The target was molybdopterin-guanine dinucleotide biosynthesis protein A from Chloroflexales.

Target sequence: MFARVQSVEPSDGQRVRVVFTTGEEREIDLSPYIATGPIFALVRTDPAFFRTVFVDGGTVAWPNGADIDPDVLYHGRTPPWAEATLYTEESRSR

Starting nanobody, numbered sequentially along the chain: QVQLVESGGGLVQAGGSLRLSCAASGYTESILAMGWFRQAPGKEREGVAAMISEDGKTLYADSVKGRFTISRDKGKNTVYLQMDSLKPEDTATYYCAAVNVTSGGYNTAQWGQGTQVTVSS

A model of the two together, with the target as the first chain:
């Protein structure tokens, strides 16, 4: 399934309410998706910056250029790289 | 609605400086953050610098930290990007962006038309 984000609204904590182009509305905890990586540092540590989240070309994005693939949000809560890390120590080289 | 007008781009020698301006108009009280992105041909658009409207906190891409400075004129809803020690790899179209909250409660972004910065070696 091919999904894009139509609108995003920050909610409590590190959650957002999204409407997908499919018409589905969901509240999603973004903490697994912003937990690592230097580009997400302010997203995860600064509540005011987190709340500047917006839609950029169907992605969930922030003003520093950080973004999250909408298919990841639509199909699951665990990013592929996080799943690989959980099951094999060598996944970090991918 | 928010409208953005960029200016200040141009051609400059490596090591030189440019100052970009982005003036916001319209429903500017809804702006949560303003910032700058850039895109070189064949590359993805990347964030350069941003300022959170609430507290003036600034952030920078690692590639420009120490060389670029974002600032604002609160009275006129204008942000500036001072670009010093320019390098050929800074060559790109620079876009101003503003994130604002809509009456429906969700966030949206407005983009300027872009201004070209070309740094010759």
């Amino acid at each position: 399934m091919f999904a894009r984000v139509q609108s995003v609204e920050p909610s409590d904590g590190q959650r957002v309410r999204v409407v997908f182009t499919t018409g589905e509305e969901r509240e999603i905890d973004l903490s697994p998706y912003i937990a690592t990586g230097p580009i997400f540092a302010l997203v995860r540590t600064d509540p005011a910056f987190f709340r500047t989240v917006f839609v950029d070309g169907g992605t969930v994005a922030w003003p520093n250029g950080a973004d999250i693939d909408p298919d990841v949000l639509y199909h699951g809560r665990t990013p592929p790289w996080a799943e690989a890390t959980l099951y094999t120590e060598e996944s970090r080289s991918r | 609605q928010v409208q953005l007008v960029e200016s200040g781009g141009g051609l400059v020698q490596a090591g030189g400086s440019l100052r970009l301006s982005c003036a916001a108009s319209g429903y500017t009280e809804s702006i949560l953050a303003m910032g700058w992105f850039r895109q070189a041909p064949g590359k993805e658009r990347e964030g350069v610098a941003a300022m959170i409207s609430e507290d003036g906190k600034t952030l920078y891409a690692d590639s420009v930290k120490g060389r670029f400075t974002i600032s604002r004129d609160k009275g006129k809803n204008t942000v500036y990007l001072q670009m010093d020690s320019l390098k050929p790899e800074d060559t790109a179209t620079y876009y101003c962006a503003a994130v604002n909250v809509t009456s429906g409660g969700y966030n949206t972004a407005q983009w300027g038309q872009g201004t070209q910065v070309t740094v010759s070696s």

All structures and effects on binding described here were predicted by a computer model, and none was measured in a laboratory.

## Variant 1: A50N and I52L

The nanobody's CDR2 received A50N and I52L, and the variant ranked about the same as the starting design. N50 kept the alanine's contact with target P63 and added a hydrogen bond to that proline's backbone, while L52 lay against target F49 as the isoleucine had. An extra hydrogen bond need not pay off, because polar groups must give up water to form it. The starting design was retained.

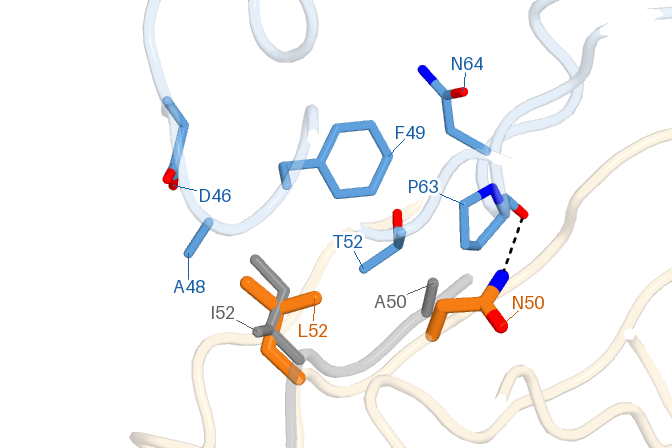
A50N and I52L near target F49 and P63, with old side chains in gray, new ones in orange and target residues in blue. Only one of the repeated predictions is pictured each time, with dashes for its possible hydrogen bonds; a bond that most other predictions lack is treated as absent in the text.

## Variant 2: G105Y and T108Y

With G105Y and T108Y in CDR3, the design ranked worse. G105 had only grazed target E9, and T108 had only grazed target F54. The model could not place the variant reliably, so its contacts were unknown. Two large rings may have crowded the loop, or it may have needed glycine's flexibility. Neither substitution was kept.

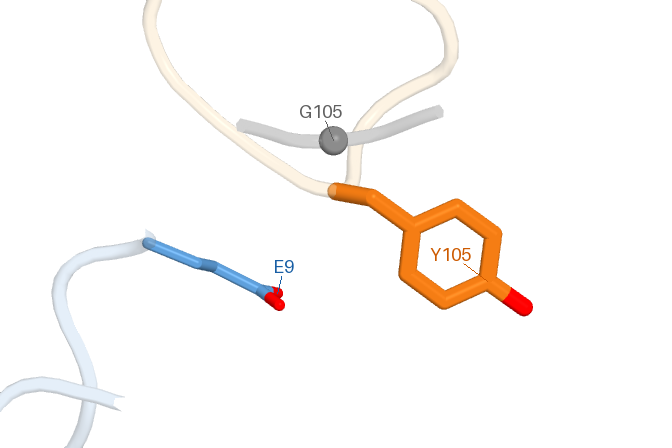
G105Y beside target E9.

## Variant 3: A33T, I52W and A109L

Combining A33T, I52W and A109L, one in each CDR, gave a variant that ranked worse than the start. A33 had rested on target T52 and P63, I52 on target F49, and A109 on target F54. All three side chains grew, and no dependable binding mode emerged. Overfilling of snug contacts was a plausible cause, though no single substitution could be blamed.

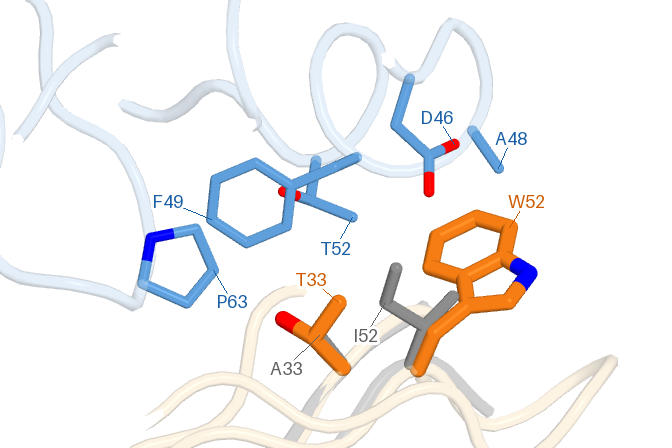
I52W and A33T laid onto the earlier design's pose, near target F49, T52 and P63.

## Variant 4: L59D

The single CDR2 substitution L59D ranked far better and became the best design so far. The leucine had packed against target L42 and F49. The aspartate kept L42, gave up F49, and gained both packing and a hydrogen bond with target N64. This position bordered a polar loop residue as well as a hydrophobic patch, and a short acidic side chain apparently suited that boundary better than a hydrocarbon.

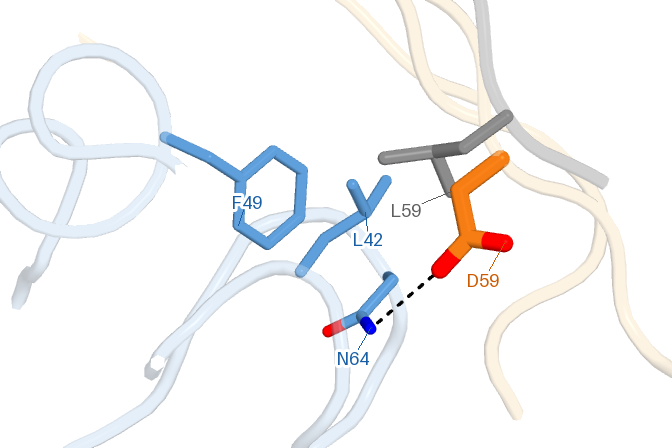
L59D among target L42, F49 and N64.

## Variant 5: I52D, D59N and V99I

Adding I52D and D59N in CDR2 and V99I in CDR3 produced a variant that ranked far worse than the L59D design. Previously, I52 had covered target A48 and F49, D59 had bonded to target N64, and V99 had touched target T52 and F54. The new complex was too uncertain to read. I52D was a reasonable suspect, since it put a charge against a nonpolar patch, but it was not tested alone.

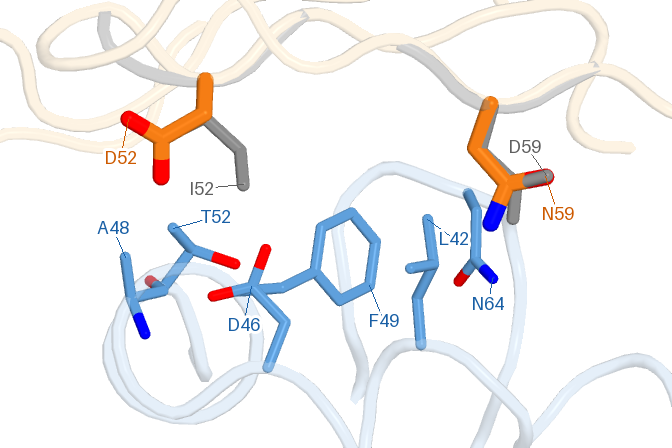
D59N and I52D overlaid on the earlier pose, with target L42, A48, F49 and N64.

## Variant 6: D59L, G105Y and Y106R

The reversion D59L, together with G105Y and Y106R in CDR3, ranked far worse. It removed the aspartate that bonded to target N64, the glycine beside target E9, and the tyrosine lying on target S7 and E9. No trustworthy arrangement was predicted. Leucine had already proved the poorer choice at position 59, so the CDR3 substitutions could not be judged separately.

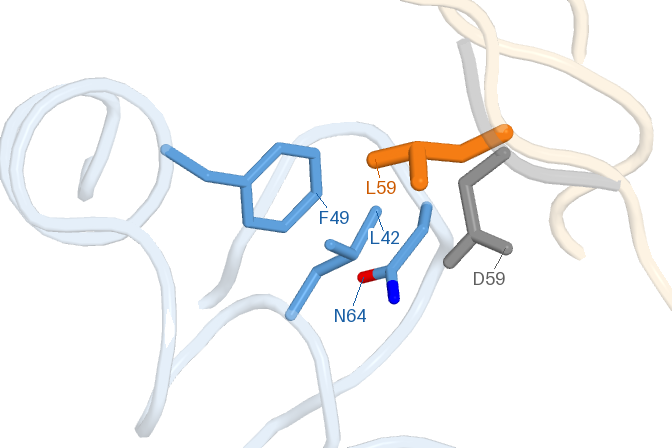
D59L superimposed on the earlier pose, near target L42, F49 and N64.

## Variant 7: L32P

On its own, L32P in CDR1 ranked far worse than the best design so far. Both leucine and proline packed against target T52, so the contacts did not explain the drop. Proline restricts the backbone and lacks an amide hydrogen, which may have strained the loop.

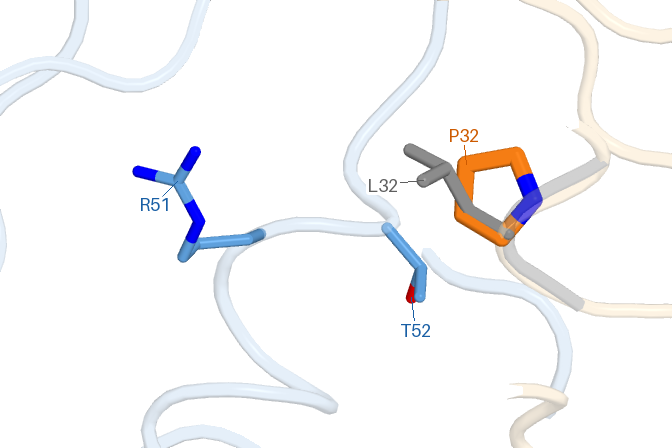
L32P next to target R51 and T52.

## Variant 8: D55S, K57R and D59S

Three CDR2 substitutions, D55S, K57R and D59S, together ranked worse. S55 removed a negative charge from near target D46 and made no lasting contact itself. R57 preserved the lysine's salt bridge to target D46 and packed there instead of on target L42. S59 only brushed target L42 and N64, without the aspartate's hydrogen bond. The loss at position 59 may have outweighed any relief from charge repulsion.

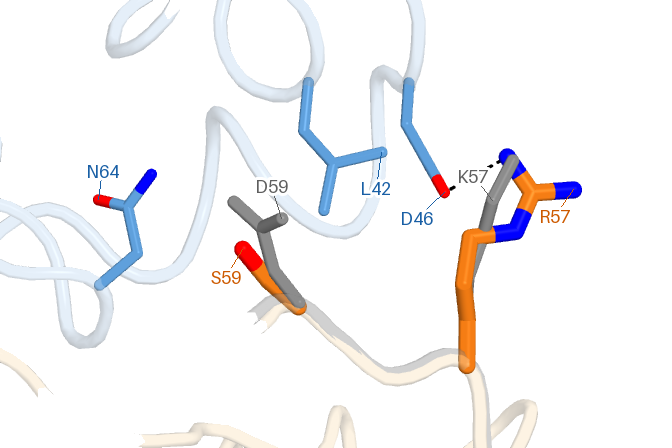
D59S and K57R with target L42, D46 and N64.

## Variant 9: A50K and Y106F

Pairing A50K in CDR2 with Y106F in CDR3 made the design rank far worse. A50 had fitted against target P63 and N64, and Y106 against target S7 and E9, but the variant's placement was unresolved. Phenylalanine removed only a hydroxyl, so a long, charged lysine in an alanine's space seemed the likelier problem.

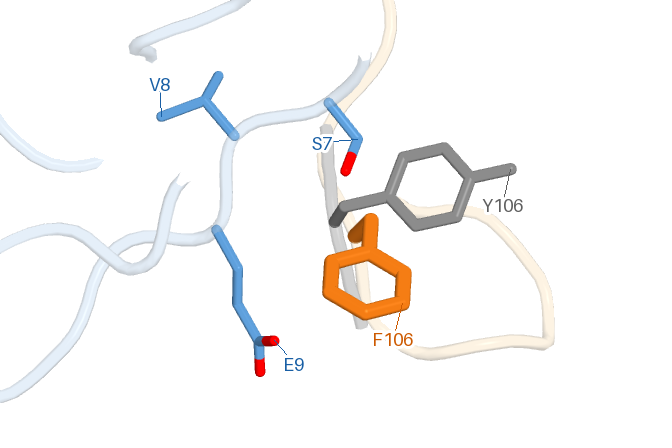
Y106F laid onto the earlier pose, beside target S7, V8 and E9.

## Variant 10: E54D, G104Y and G105E

The variant carrying E54D in CDR2 and G104Y and G105E in CDR3 ranked far worse. The original residues had made little contact: E54 skimmed target A48, G105 skimmed target E9, and G104 had no consistent partner. Even so, the model found no convincing complex afterward. E105 might have repelled target E9, or replacing both glycines might have altered the loop's shape.

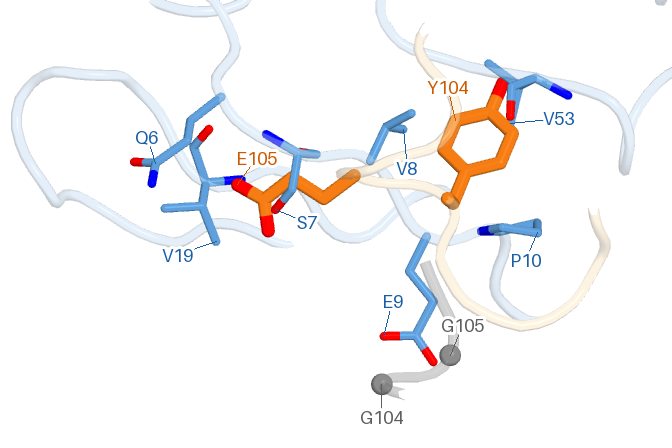
G104Y and G105E overlaid on the earlier pose, near target S7, V8, E9 and P10.

## Variant 11: A33L, I52K and G105H

A33L, I52K and G105H, spread across the three CDRs, ranked far worse as a set. Leucine added bulk where A33 had met target T52 and P63, lysine brought charge to the position facing target A48 and F49, and histidine replaced the glycine near target E9. Any of these could have hurt, and the predicted complex was too doubtful to tell them apart.

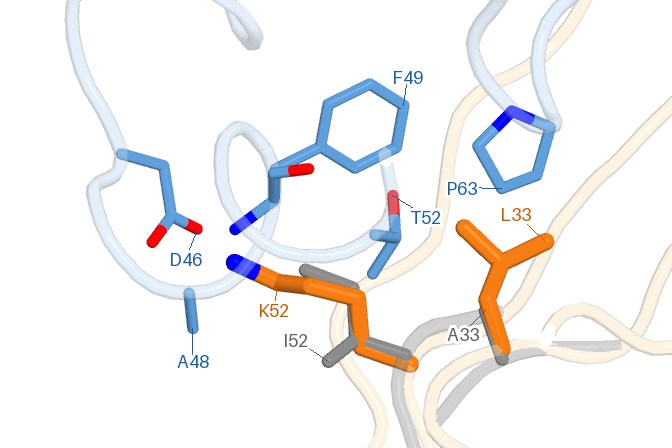
A33L and I52K superimposed on the earlier pose, with target A48, F49, T52 and P63.

## Variant 12: I52F and T108H

After I52F in CDR2 and T108H in CDR3, the design ranked far worse. I52 had sat on target A48 and F49, while T108 had lightly touched target F54. Neither replacement could be located with confidence. As with the earlier tryptophan, an aromatic ring may have been too large for binder position 52, although both rings arrived with other substitutions.

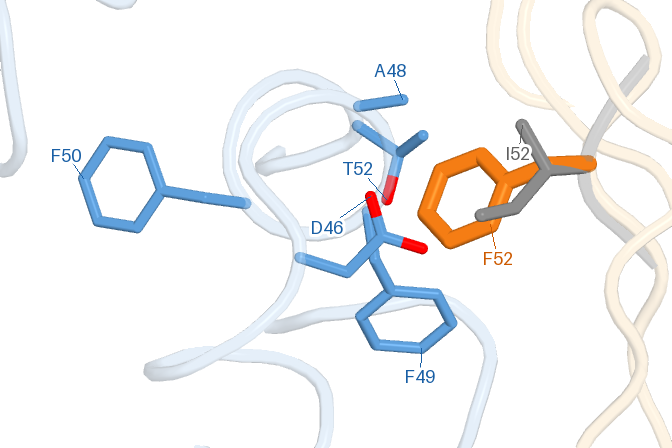
I52F laid onto the earlier pose, near target A48, F49 and T52.

## Variant 13: D59Q

D59Q alone ranked worse, so the aspartate stayed. Glutamine made the same set of contacts, packing against target L42 and N64 and hydrogen bonding to the latter. The contacts therefore did not account for the difference, which suggested that aspartate's charge or shorter reach mattered beyond the hydrogen bond.

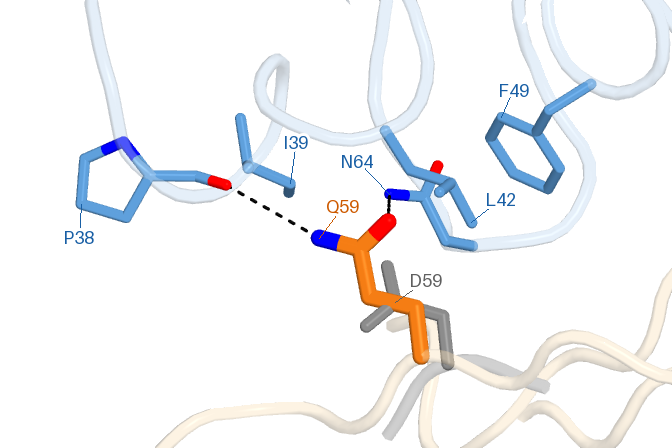
D59Q among target L42, F49 and N64.

## Variant 14: L32R and I52F

L32R in CDR1 was combined with I52F in CDR2, and the result ranked far worse. L32 had leaned on target T52, and I52 on target A48 and F49, all along one helical stretch. The variant had no reliable fit. Added charge and bulk may have disturbed this packing, and the L59D design remained the best design so far.

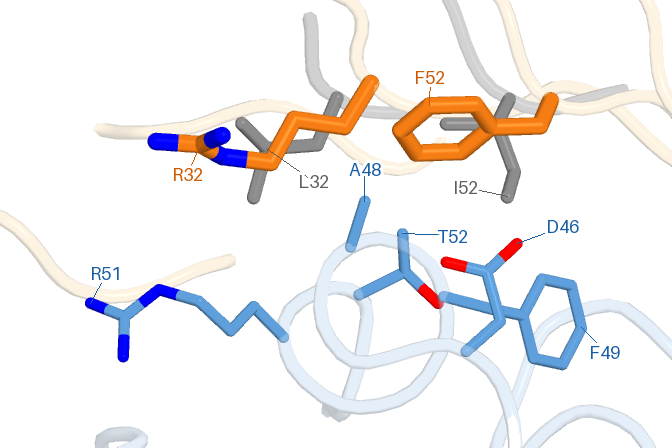
I52F and L32R near target A48, F49, R51 and T52.

## Variant 15: K57R and Y106S

With K57R in CDR2 and Y106S in CDR3, the variant ranked better, and both substitutions were carried forward. Like the lysine, R57 packed against target L42 and formed a salt bridge with target D46. S106 gave up the tyrosine's packing on target S7 and E9, leaving only faint contact with those residues and target V8.

The ring was evidently dispensable, but the contacts offered no clear reason for the gain. Arginine's broad charged group may have paired better with the acid, or serine may have let CDR3 settle more easily.

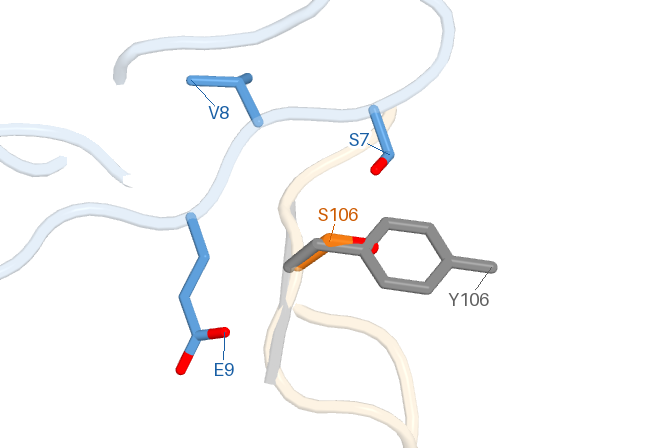
Y106S beside target S7, V8 and E9.

## Variant 16: A33S and S106N

Introducing A33S in CDR1 and S106N in CDR3 gave a design that ranked worse than variant 15. S33 still met target T52 and P63, and N106 now packed on target V8, but binder A50 lost its contact with target N64. That loss, or a hydroxyl in a site suited to a methyl group, may have offset the added packing. Both substitutions were dropped.

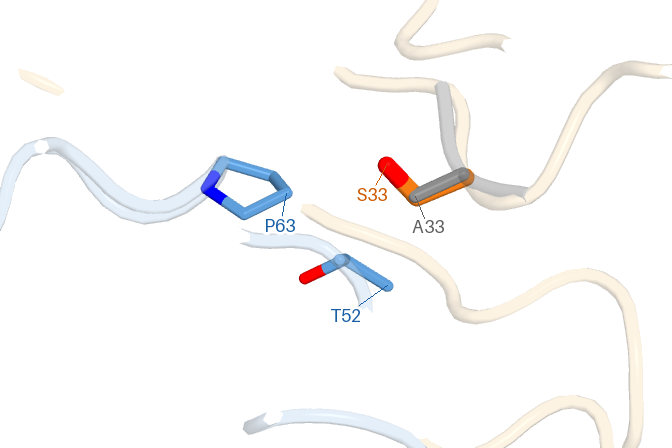
A33S with target T52 and P63.

## Variant 17: A50N, I52L and G104Q

A50N and I52L returned in CDR2, now with G104Q in CDR3, and the variant ranked better than the best design so far. N50 packed on target P63 but lacked the alanine's contact with target N64. L52 kept target A48 and F49, and Q104, like the glycine, only grazed target E9. Elsewhere, binder D55 no longer sat close to the like-charged target D46, binder A33 lost target P63, and binder D59 lost its hydrogen bond to target N64.

Reduced repulsion may have helped, but the contacts did not settle the matter. The same CDR2 pair had made no difference in variant 1, so the gain could have come from G104Q or from the substitutions accumulated since then.

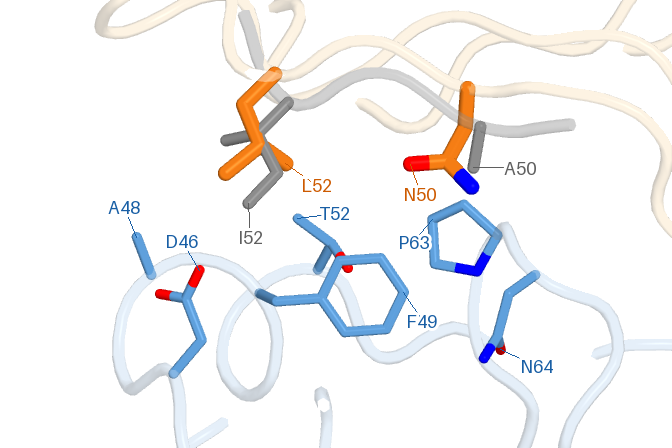
I52L and A50N near target A48, F49, P63 and N64.

## What the predictions favored

Variant 17 was the best design overall and ranked far better than the start. It carried A50N, I52L, K57R, L59D, G104Q and Y106S, and its interface was predicted with confidence.

Final sequence: QVQLVESGGGLVQAGGSLRLSCAASGYTESILAMGWFRQAPGKEREGVANMLSEDGRTDYADSVKGRFTISRDKGKNTVYLQMDSLKPEDTATYYCAAVNVTSQGSNTAQWGQGTQVTVSS

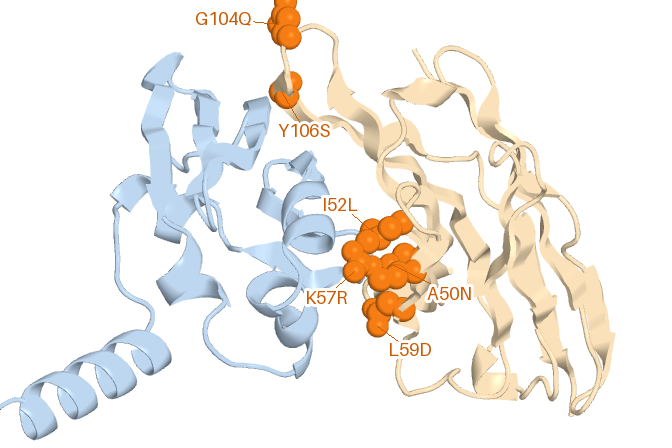
The final complex, with the target in pale blue, the nanobody in pale orange and side chains that differ from the start as orange spheres.

The modelled interface rested on residues shared with the starting design. Binder V99, A109 and W111 supplied nonpolar packing against target F54, binder F37 met target P63, and binder R45 paired with target D56. Binder N107 hydrogen bonded to the backbone of target V8, R51 and V53. None of these was varied alone, so their importance was inferred from contacts.

In CDR2, the predictions most clearly favored aspartate at position 59, beside target L42, over leucine or glutamine. The best designs also had a positive side chain at 57 for target D46, leucine or isoleucine at 52 for target A48 and F49, and a compact residue at 50 for target P63. They kept binder L32 and A33 against target T52, and accepted serine at 106 and glutamine at 104 in CDR3.

The predictions disfavored proline at binder position 32. Less certainly, because these came only in combinations, they argued against aromatic or charged residues at 52, lysine at 50, anything larger than alanine at 33, rings at 108, and replacing G105.